Engineer: The target is a MerR family transcriptional regulator from Vibrio, possibly a single domain of it: MLIGAFSKQYNVTERTIRHYESIGLLPTLARNGRYRVFDQDAHQRMMFISRCKQIGLTLSEISELIPFFDAPKGERCKASLKVITDKKSVLNYEIEQKRAQLSRLEQLEKEVQQRIANTC

The starting nanobody, numbered sequentially along the chain, is: QVQLVESGGGLVQAGGSLRLSCAASGSTYRPDGMGWYRQAPGKQRELVATITSGGRINYADSVKGRFTISRDNAKNTVYLQMNSLKPEDTAVYYCRHDNGILGFDLYYWGQGTQVTVSS

Predicted structure:
Amino acid sequence: MLIGAFSKQYNVTERTIRHYESIGLLPTLARNGRYRVFDQDAHQRMMFISRCKQIGLTLSEISELIPFFDAPKGERCKASLKVITDKKSVLNYEIEQKRAQLSRLEQLEKEVQQRIANTC
Amino acid sequence: QVQLVESGGGLVQAGGSLRLSCAASGSTYRPDGMGWYRQAPGKQRELVATITSGGRINYADSVKGRFTISRDNAKNTVYLQMNSLKPEDTAVYYCRHDNGILGFDLYYWGQGTQVTVSS
């Protein structure tokens, strides 16, 4: 499969695909002349990348898991748990920051409403 | 790159035996599980047998007692010994290796090998 068809199948730009290859998220691809050929491993890797992005992982976080694809199951499980645990901690922190921001806006709303009511 | 190469298919008379093999390229590759699936013309691909890295085995009911799955972890090779073959076993047999990371399954399929059982 060539890059145009691969791009359409996974709904990503050819630029994005080339970027993933350049940073090691996609494997080194075989060629037919000057054209890249996307094999079964490339398809499986792209599905993995897509699923990881759906749960909010960054490309950097996904890259941390790539070396474990060939690792024994115990090492893969341990790496997976670490990424999940770390991501949960980041998301919980962001949720708390958003709650604090909302509380500040609620207080500002009351203050502005008070000033409107007090305007001569 | 992981590539799976099946061998051992062919034509055999009913009651006969065949042994399928599937080897993975790349000596550092270590799958969680290995298995065999089959697809007859006009039918969906179905599970035949699976074996985990720890040796846990599962068979489809239609092949229990006739087929035996085994693996050689040092060679990353899975085998299917098929005995007492029936015309109903005629199908393309596919090797699959399973991995998992972040709870997402990664499946690597072979190209398939034809098994034809004549009556």

Analyst: All structures and outcomes here are computed with a structural model, so the effects are likely but have not been verified by measurement.

Engineer: What does Y108T do in the binder's CDR3?

Analyst: It is a predicted loss. The model cannot place the binder reliably either before or after the aromatic ring gives way to a small polar side chain, so no contact explains it. The starting design remains the parent sequence.

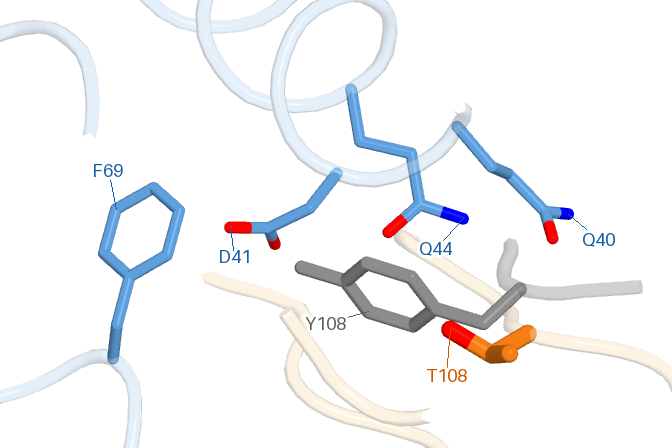
Y108T near target Q40, D41, Q44 and F69, with the old side chain gray, the new one orange and target residues blue. In every panel, a dashed line is a polar contact in that particular model; the text counts only contacts that most of the models share.

Engineer: What about R30K+Y107N, in CDR1 and CDR3?

Analyst: The calculation disfavors the pair, and it is dropped. Position 30 keeps its positive charge and 107 loses its ring, but with the binder's placement still uncertain, neither change can be tied to the result.

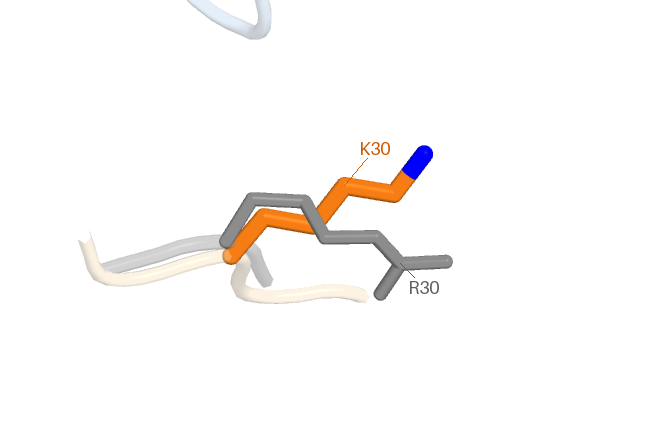
R30K, with the old binder laid onto the new pose and no target residue near enough to draw.

Engineer: And R30K+L102N?

Analyst: That is also expected to hurt. It makes a hydrophobic CDR3 position polar, again without yielding a dependable pose. Both losing pairs contain R30K, but it never appears alone, so the blame stays open and the parent sequence is unchanged.

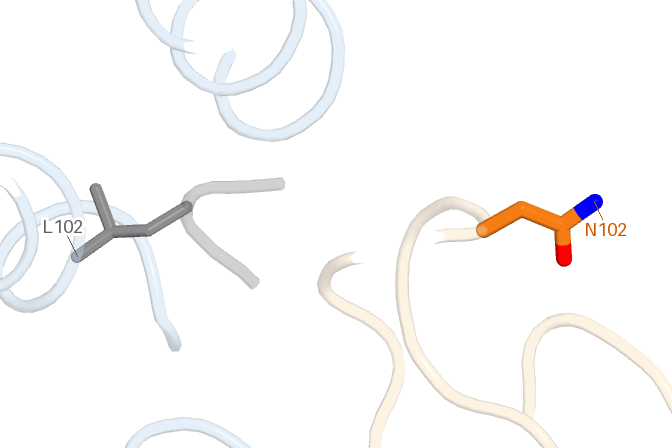
L102N, with the old binder laid onto the new pose and no target residue within drawing range.

Engineer: How does N99W in CDR3 fare?

Analyst: It is a predicted gain and becomes the parent sequence. The binder now has a credible pose, with W99 resting against target F69 and R76. A broad indole ring suits both an aromatic neighbor and the flat, charged end of an arginine, so it plausibly provides an anchor that asparagine could not.

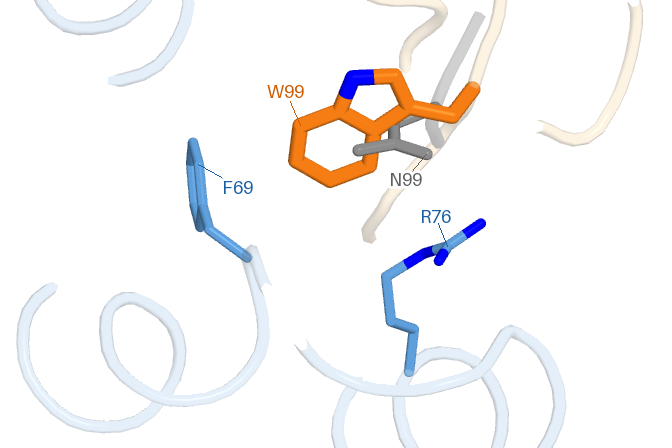
N99W beside target F69 and R76.

Engineer: On that background, what comes of Y29H+L106F?

Analyst: The calculation favors this mutant, and both substitutions are kept. In CDR1, Y29 only grazes target D70 and A71, and H29 makes no lasting contact. In CDR3, L106 lies against target F69, whereas F106 meets Q44, M47 and F48 on a target helix. Binder Q1 also gains packing and a hydrogen bond with target D39, and binder R30 packs against A71. A ring suits the helix's hydrophobic side chains, though this pair cannot separate its effect from that of H29.

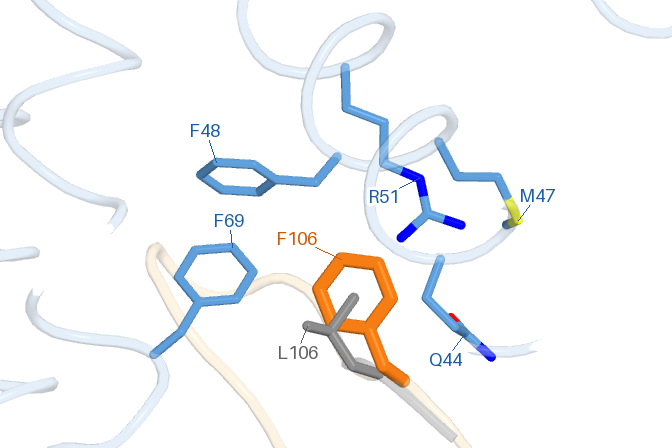
L106F among target Q44, M47, F48, R51 and F69.

Engineer: What does R30Y do by itself?

Analyst: It is expected to help, and it joins the parent sequence. Binder R30 packs against target A71 and P72, and its backbone hydrogen-bonds to R76. Tyrosine keeps all that and extends the packing to D70. Its ring probably covers this target loop better, and removing a positive charge near target R76 may also contribute.

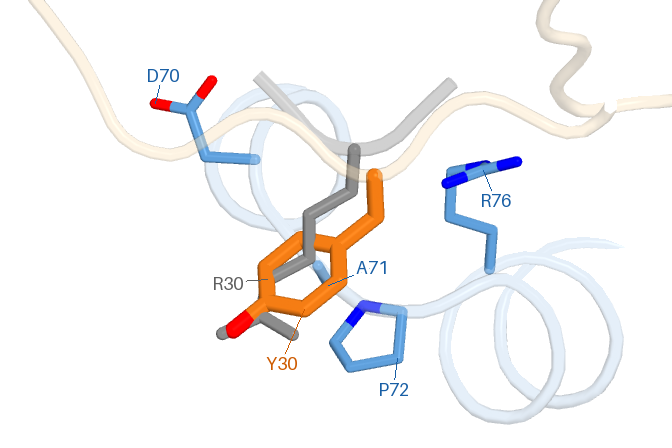
R30Y with target D70, A71, P72 and R76.

Engineer: How about T28N+W99V+I101F+F104S?

Analyst: That is a large predicted loss, so none of it is kept. Binder N28 sits more closely against target D70, and F101 adds L65 to the isoleucine's contacts with F48, F68, F69 and R76. But V99 retains only R76, giving up the tryptophan's packing on F69 and a hydrogen bond to Q44. S104 hydrogen-bonds to target R51 but loses F48.

Elsewhere, binder F106 gains target F69, while binder Q1 loses its packing on D39 and Y108 its hydrogen bond to D41. Removing the rings at 99 and 104 may cost more than the new contacts repay, but no substitution is isolated.

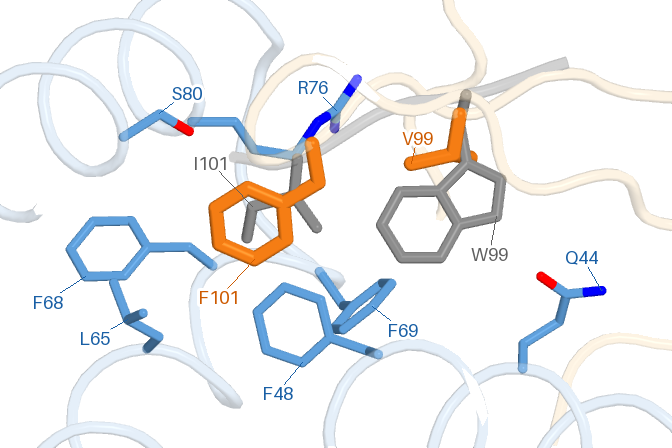
I101F and W99V with target Q44, F48, L65, F68, F69, R76 and S80.

Engineer: What happens with D32Y+L102T?

Analyst: The calculation strongly disfavors it, and the parent sequence stands. The mutant has no reliable pose. In the parent, D32 in CDR1 lies against target K73 and forms a salt bridge with R76. Binder L102 nestles among target F48, L65, S80, V83 and I84, with a backbone hydrogen bond to S80. Tyrosine cannot supply the charge, and threonine is short and polar for that largely hydrophobic site, so either could be responsible.

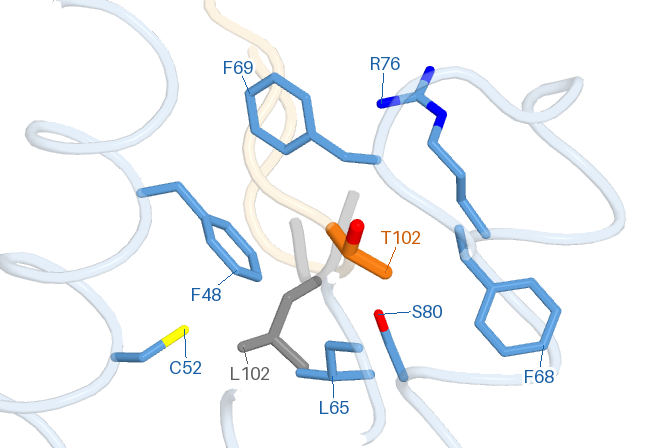
L102T with target F48, C52, L65, F68, F69, R76 and S80.

Engineer: And H29S+N58K+D105E+Y107R?

Analyst: Together they give a predicted gain, and all enter the parent sequence. Unlike the histidine, binder S29 hydrogen-bonds to target D70 through both backbone and side chain, a natural role for a small hydroxyl residue beside an aspartate. Position 58, in CDR2, has no steady contact either way. Position 105 shifts from brushing target R51 to brushing Q44, and 107 keeps its backbone hydrogen bond to Q44.

Beyond these sites, binder T28 gains a hydrogen bond to the backbone of target F69, F104 reaches target M47, and F106 reaches target R45. Both loops seem better seated, though the credit belongs to the group.

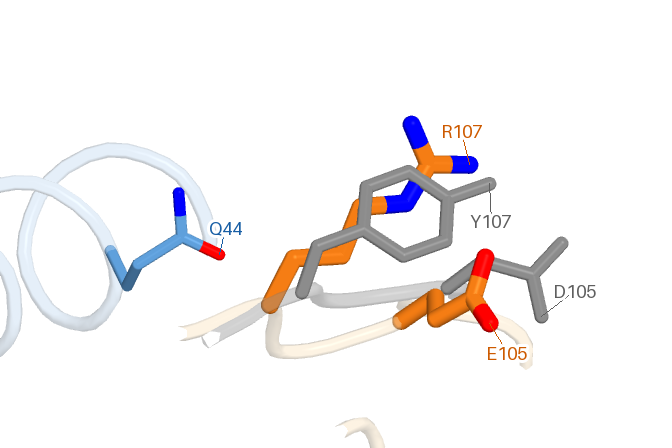
Y107R and D105E near target Q44.

Engineer: What if 106 goes back to leucine, with F106L?

Analyst: That is expected to hurt, so phenylalanine stays. Its ring spans target Q44, R45, F48 and F69, while leucine reaches only Q44. Binder L102 picks up target V83, and F104 trades M47 for C52, but I101 loses R76 and T28 loses its bond to F69. The ring appears to bridge parts of the target that leucine cannot, supporting its share in the earlier gain.

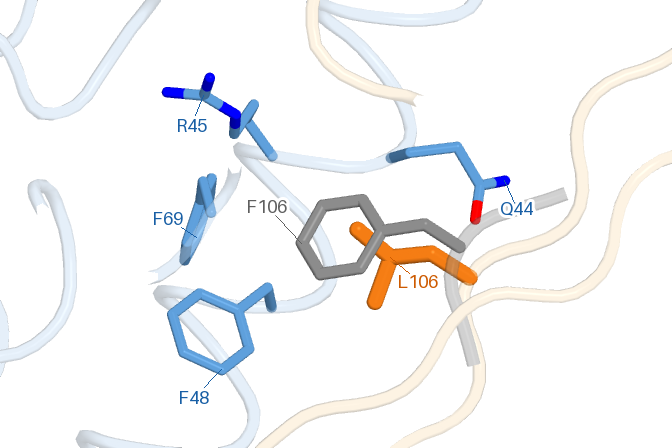
F106L with target Q44, R45, F48 and F69.

Engineer: What does G100I do in CDR3?

Analyst: It brings a large predicted loss and is discarded. The backbone of binder G100 hydrogen-bonds to target R76, and with isoleucine the model no longer settles on a pose. A branched side chain may crowd this close approach or prevent a backbone shape that glycine adopts easily.

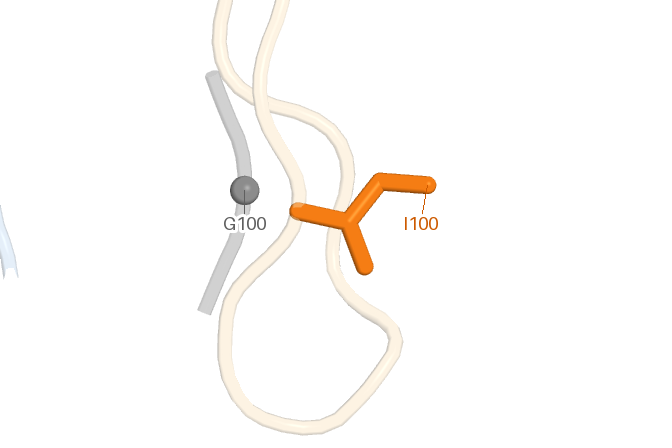
G100I, with no target residue close enough to be drawn.

Engineer: How does E105S compare with the parent sequence?

Analyst: It is heavily disfavored by the calculation, and E105 stays. Glutamate only skims target Q44 and serine only skims R51, so direct contacts do not explain the size of the effect. The mutant does lose the T28 bond to target F69, along with the packing of F104 on target M47 and F106 on target R45. Glutamate may therefore help indirectly, through the shape of CDR3.

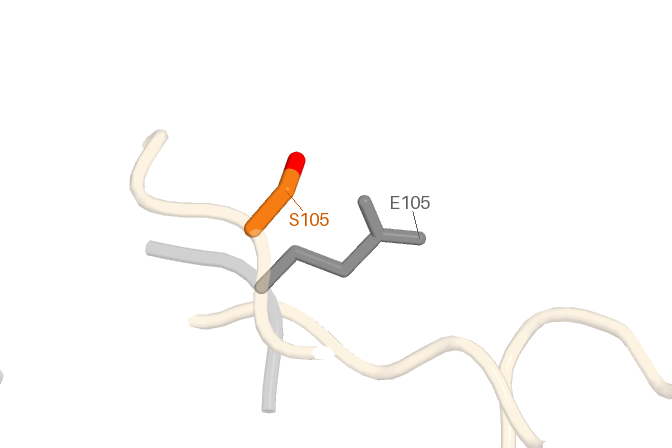
E105S, with no target residue near enough to show.

Engineer: What about Y30S?

Analyst: It is expected to hurt badly and is not carried forward. Serine gives up the tyrosine's packing on target D70, A71 and P72 and its backbone bond to R76, leaving only a glancing contact there. Binder T28 and S29 lose their bonds involving backbone to target F69 and D70, and binder V2 comes away from D41. The ring seems to hold the surrounding stretch of CDR1 in place.

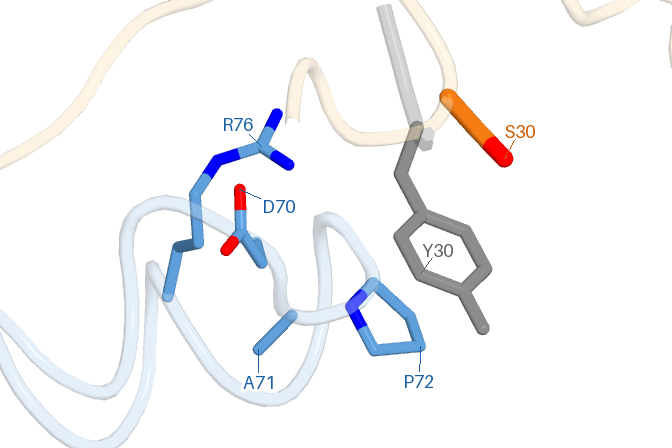
Y30S with target D70, A71, P72 and R76.

Engineer: And restoring the original tyrosine with R107Y?

Analyst: The result is a large predicted loss, so arginine remains. Both residues bond to target Q44 through the backbone, which leaves the side-chain preference unexplained. Binder W99 gains a hydrogen bond to the backbone of target F69, but T28 loses its own, and F106 loses target R45. As with E105, the benefit of R107 may lie in how its neighbors are positioned.

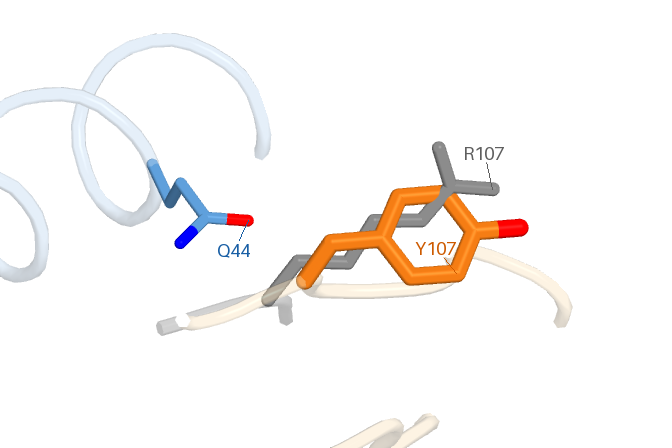
R107Y beside target Q44.

Engineer: What does D32W do alone?

Analyst: The calculation disfavors it by a wide margin, and the parent sequence keeps D32. No trustworthy pose remains once tryptophan replaces the aspartate that sits by target K73 and pairs with R76. Together with the mutant containing D32Y, this suggests that the basic patch prefers a small acidic residue, although lost charge and added bulk cannot be told apart.

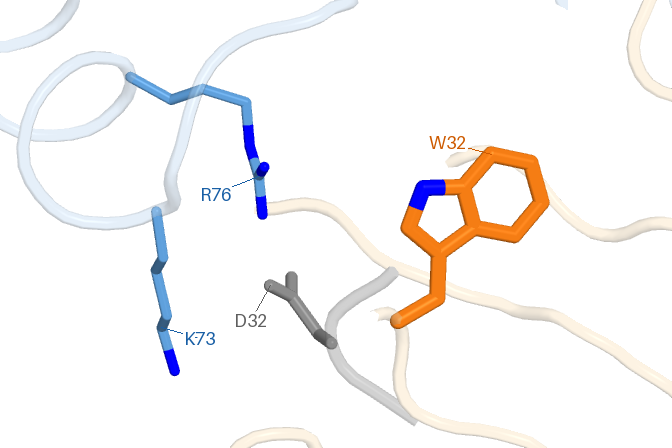
D32W with target K73 and R76, the mutant laid onto the earlier design's pose.

Engineer: How does S29D+Y30I+G100A+G103S fare?

Analyst: It is another large predicted loss and is set aside. The binder's placement becomes uncertain, so the explanation rests on the parent's contacts. D29 would put an acid beside target D70, where serine makes hydrogen bonds, and I30 removes the ring from the target loop. A100 adds bulk where the backbone meets target R76, while S103 replaces a glycine that only brushes R51. Their individual costs are unknown.

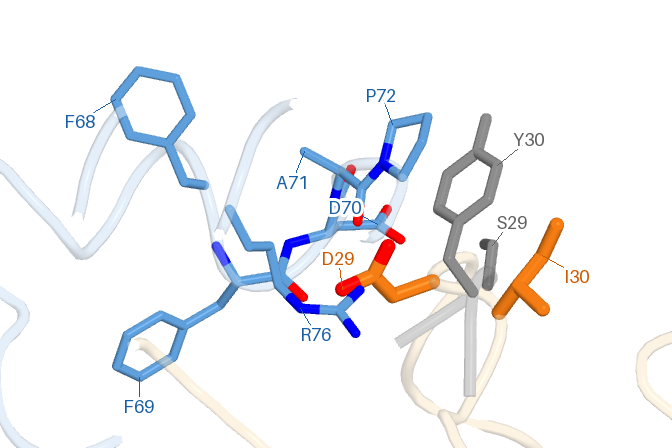
Y30I and S29D with target F68, F69, D70, A71, P72 and R76, the mutant laid onto the earlier design's pose.

Engineer: And Y30R+W99R+E105D+R107Y?

Analyst: This mutant is expected to hurt considerably, and the parent sequence is retained. Binder R30 makes no stable contact, and R99 replaces packing on target F69 and R76 with a positive charge close to R76, which should repel. D105 just grazes target R51, and Y107 keeps the backbone bond to Q44. Binder S29 now bonds to the backbone of target D70 but loses the bond from its own backbone, while T28 loses F69 and V2 loses D41. R107Y is already costly alone, so repulsion need not be the whole explanation.

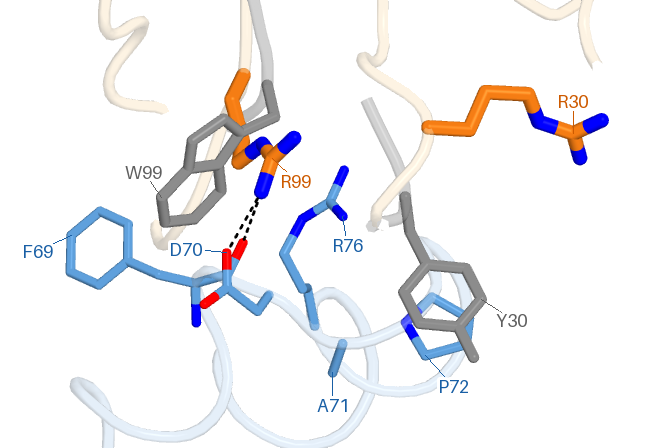
W99R and Y30R with target F69, D70, A71, P72 and R76.

Engineer: Which design comes out best overall?

Analyst: The one carrying Y29S+R30Y+N58K+N99W+D105E+L106F+Y107R. It is a large predicted gain over the start, and its interface is modelled with confidence: QVQLVESGGGLVQAGGSLRLSCAASGSTSYPDGMGWYRQAPGKQRELVATITSGGRIKYADSVKGRFTISRDNAKNTVYLQMNSLKPEDTAVYYCRHDWGILGFEFRYWGQGTQVTVSS

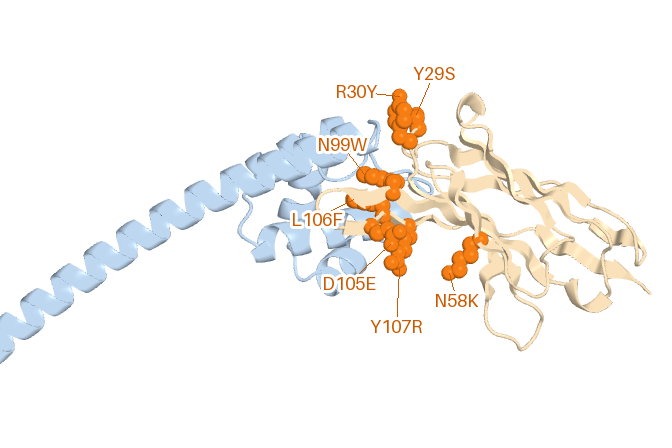
The whole final complex, with the target pale blue, the binder pale orange and side chains that differ from the start as orange spheres.

Engineer: What does this target want from a binder?

Analyst: The predictions favor a hydrophobic CDR3 against the target surface formed by M47, F48, L65, F68, F69 and I84. Binder W99 and F106 supply rings with direct support from single substitutions, while I101, L102 and F104 fill out the modelled patch. Target R76 is a hub, receiving packing from W99, backbone hydrogen bonds from G100 and Y30, and a salt bridge from D32.

In CDR1, the calculation favors a ring at 30 over the target's D70 to P72 loop, with small hydroxyl residues at 28 and 29 making hydrogen bonds. It also favors E105 and R107, for reasons their direct contacts do not reveal. Binder Q1, V2, Y108 and W109 line the edge at target D39 to D41, while K58 has no demonstrated role.

The predictions argue against shrinking the rings at 30, 99 and 106, adding bulk at 100, replacing the acid at 32 with an aromatic, and probably placing positive charge beside target R76.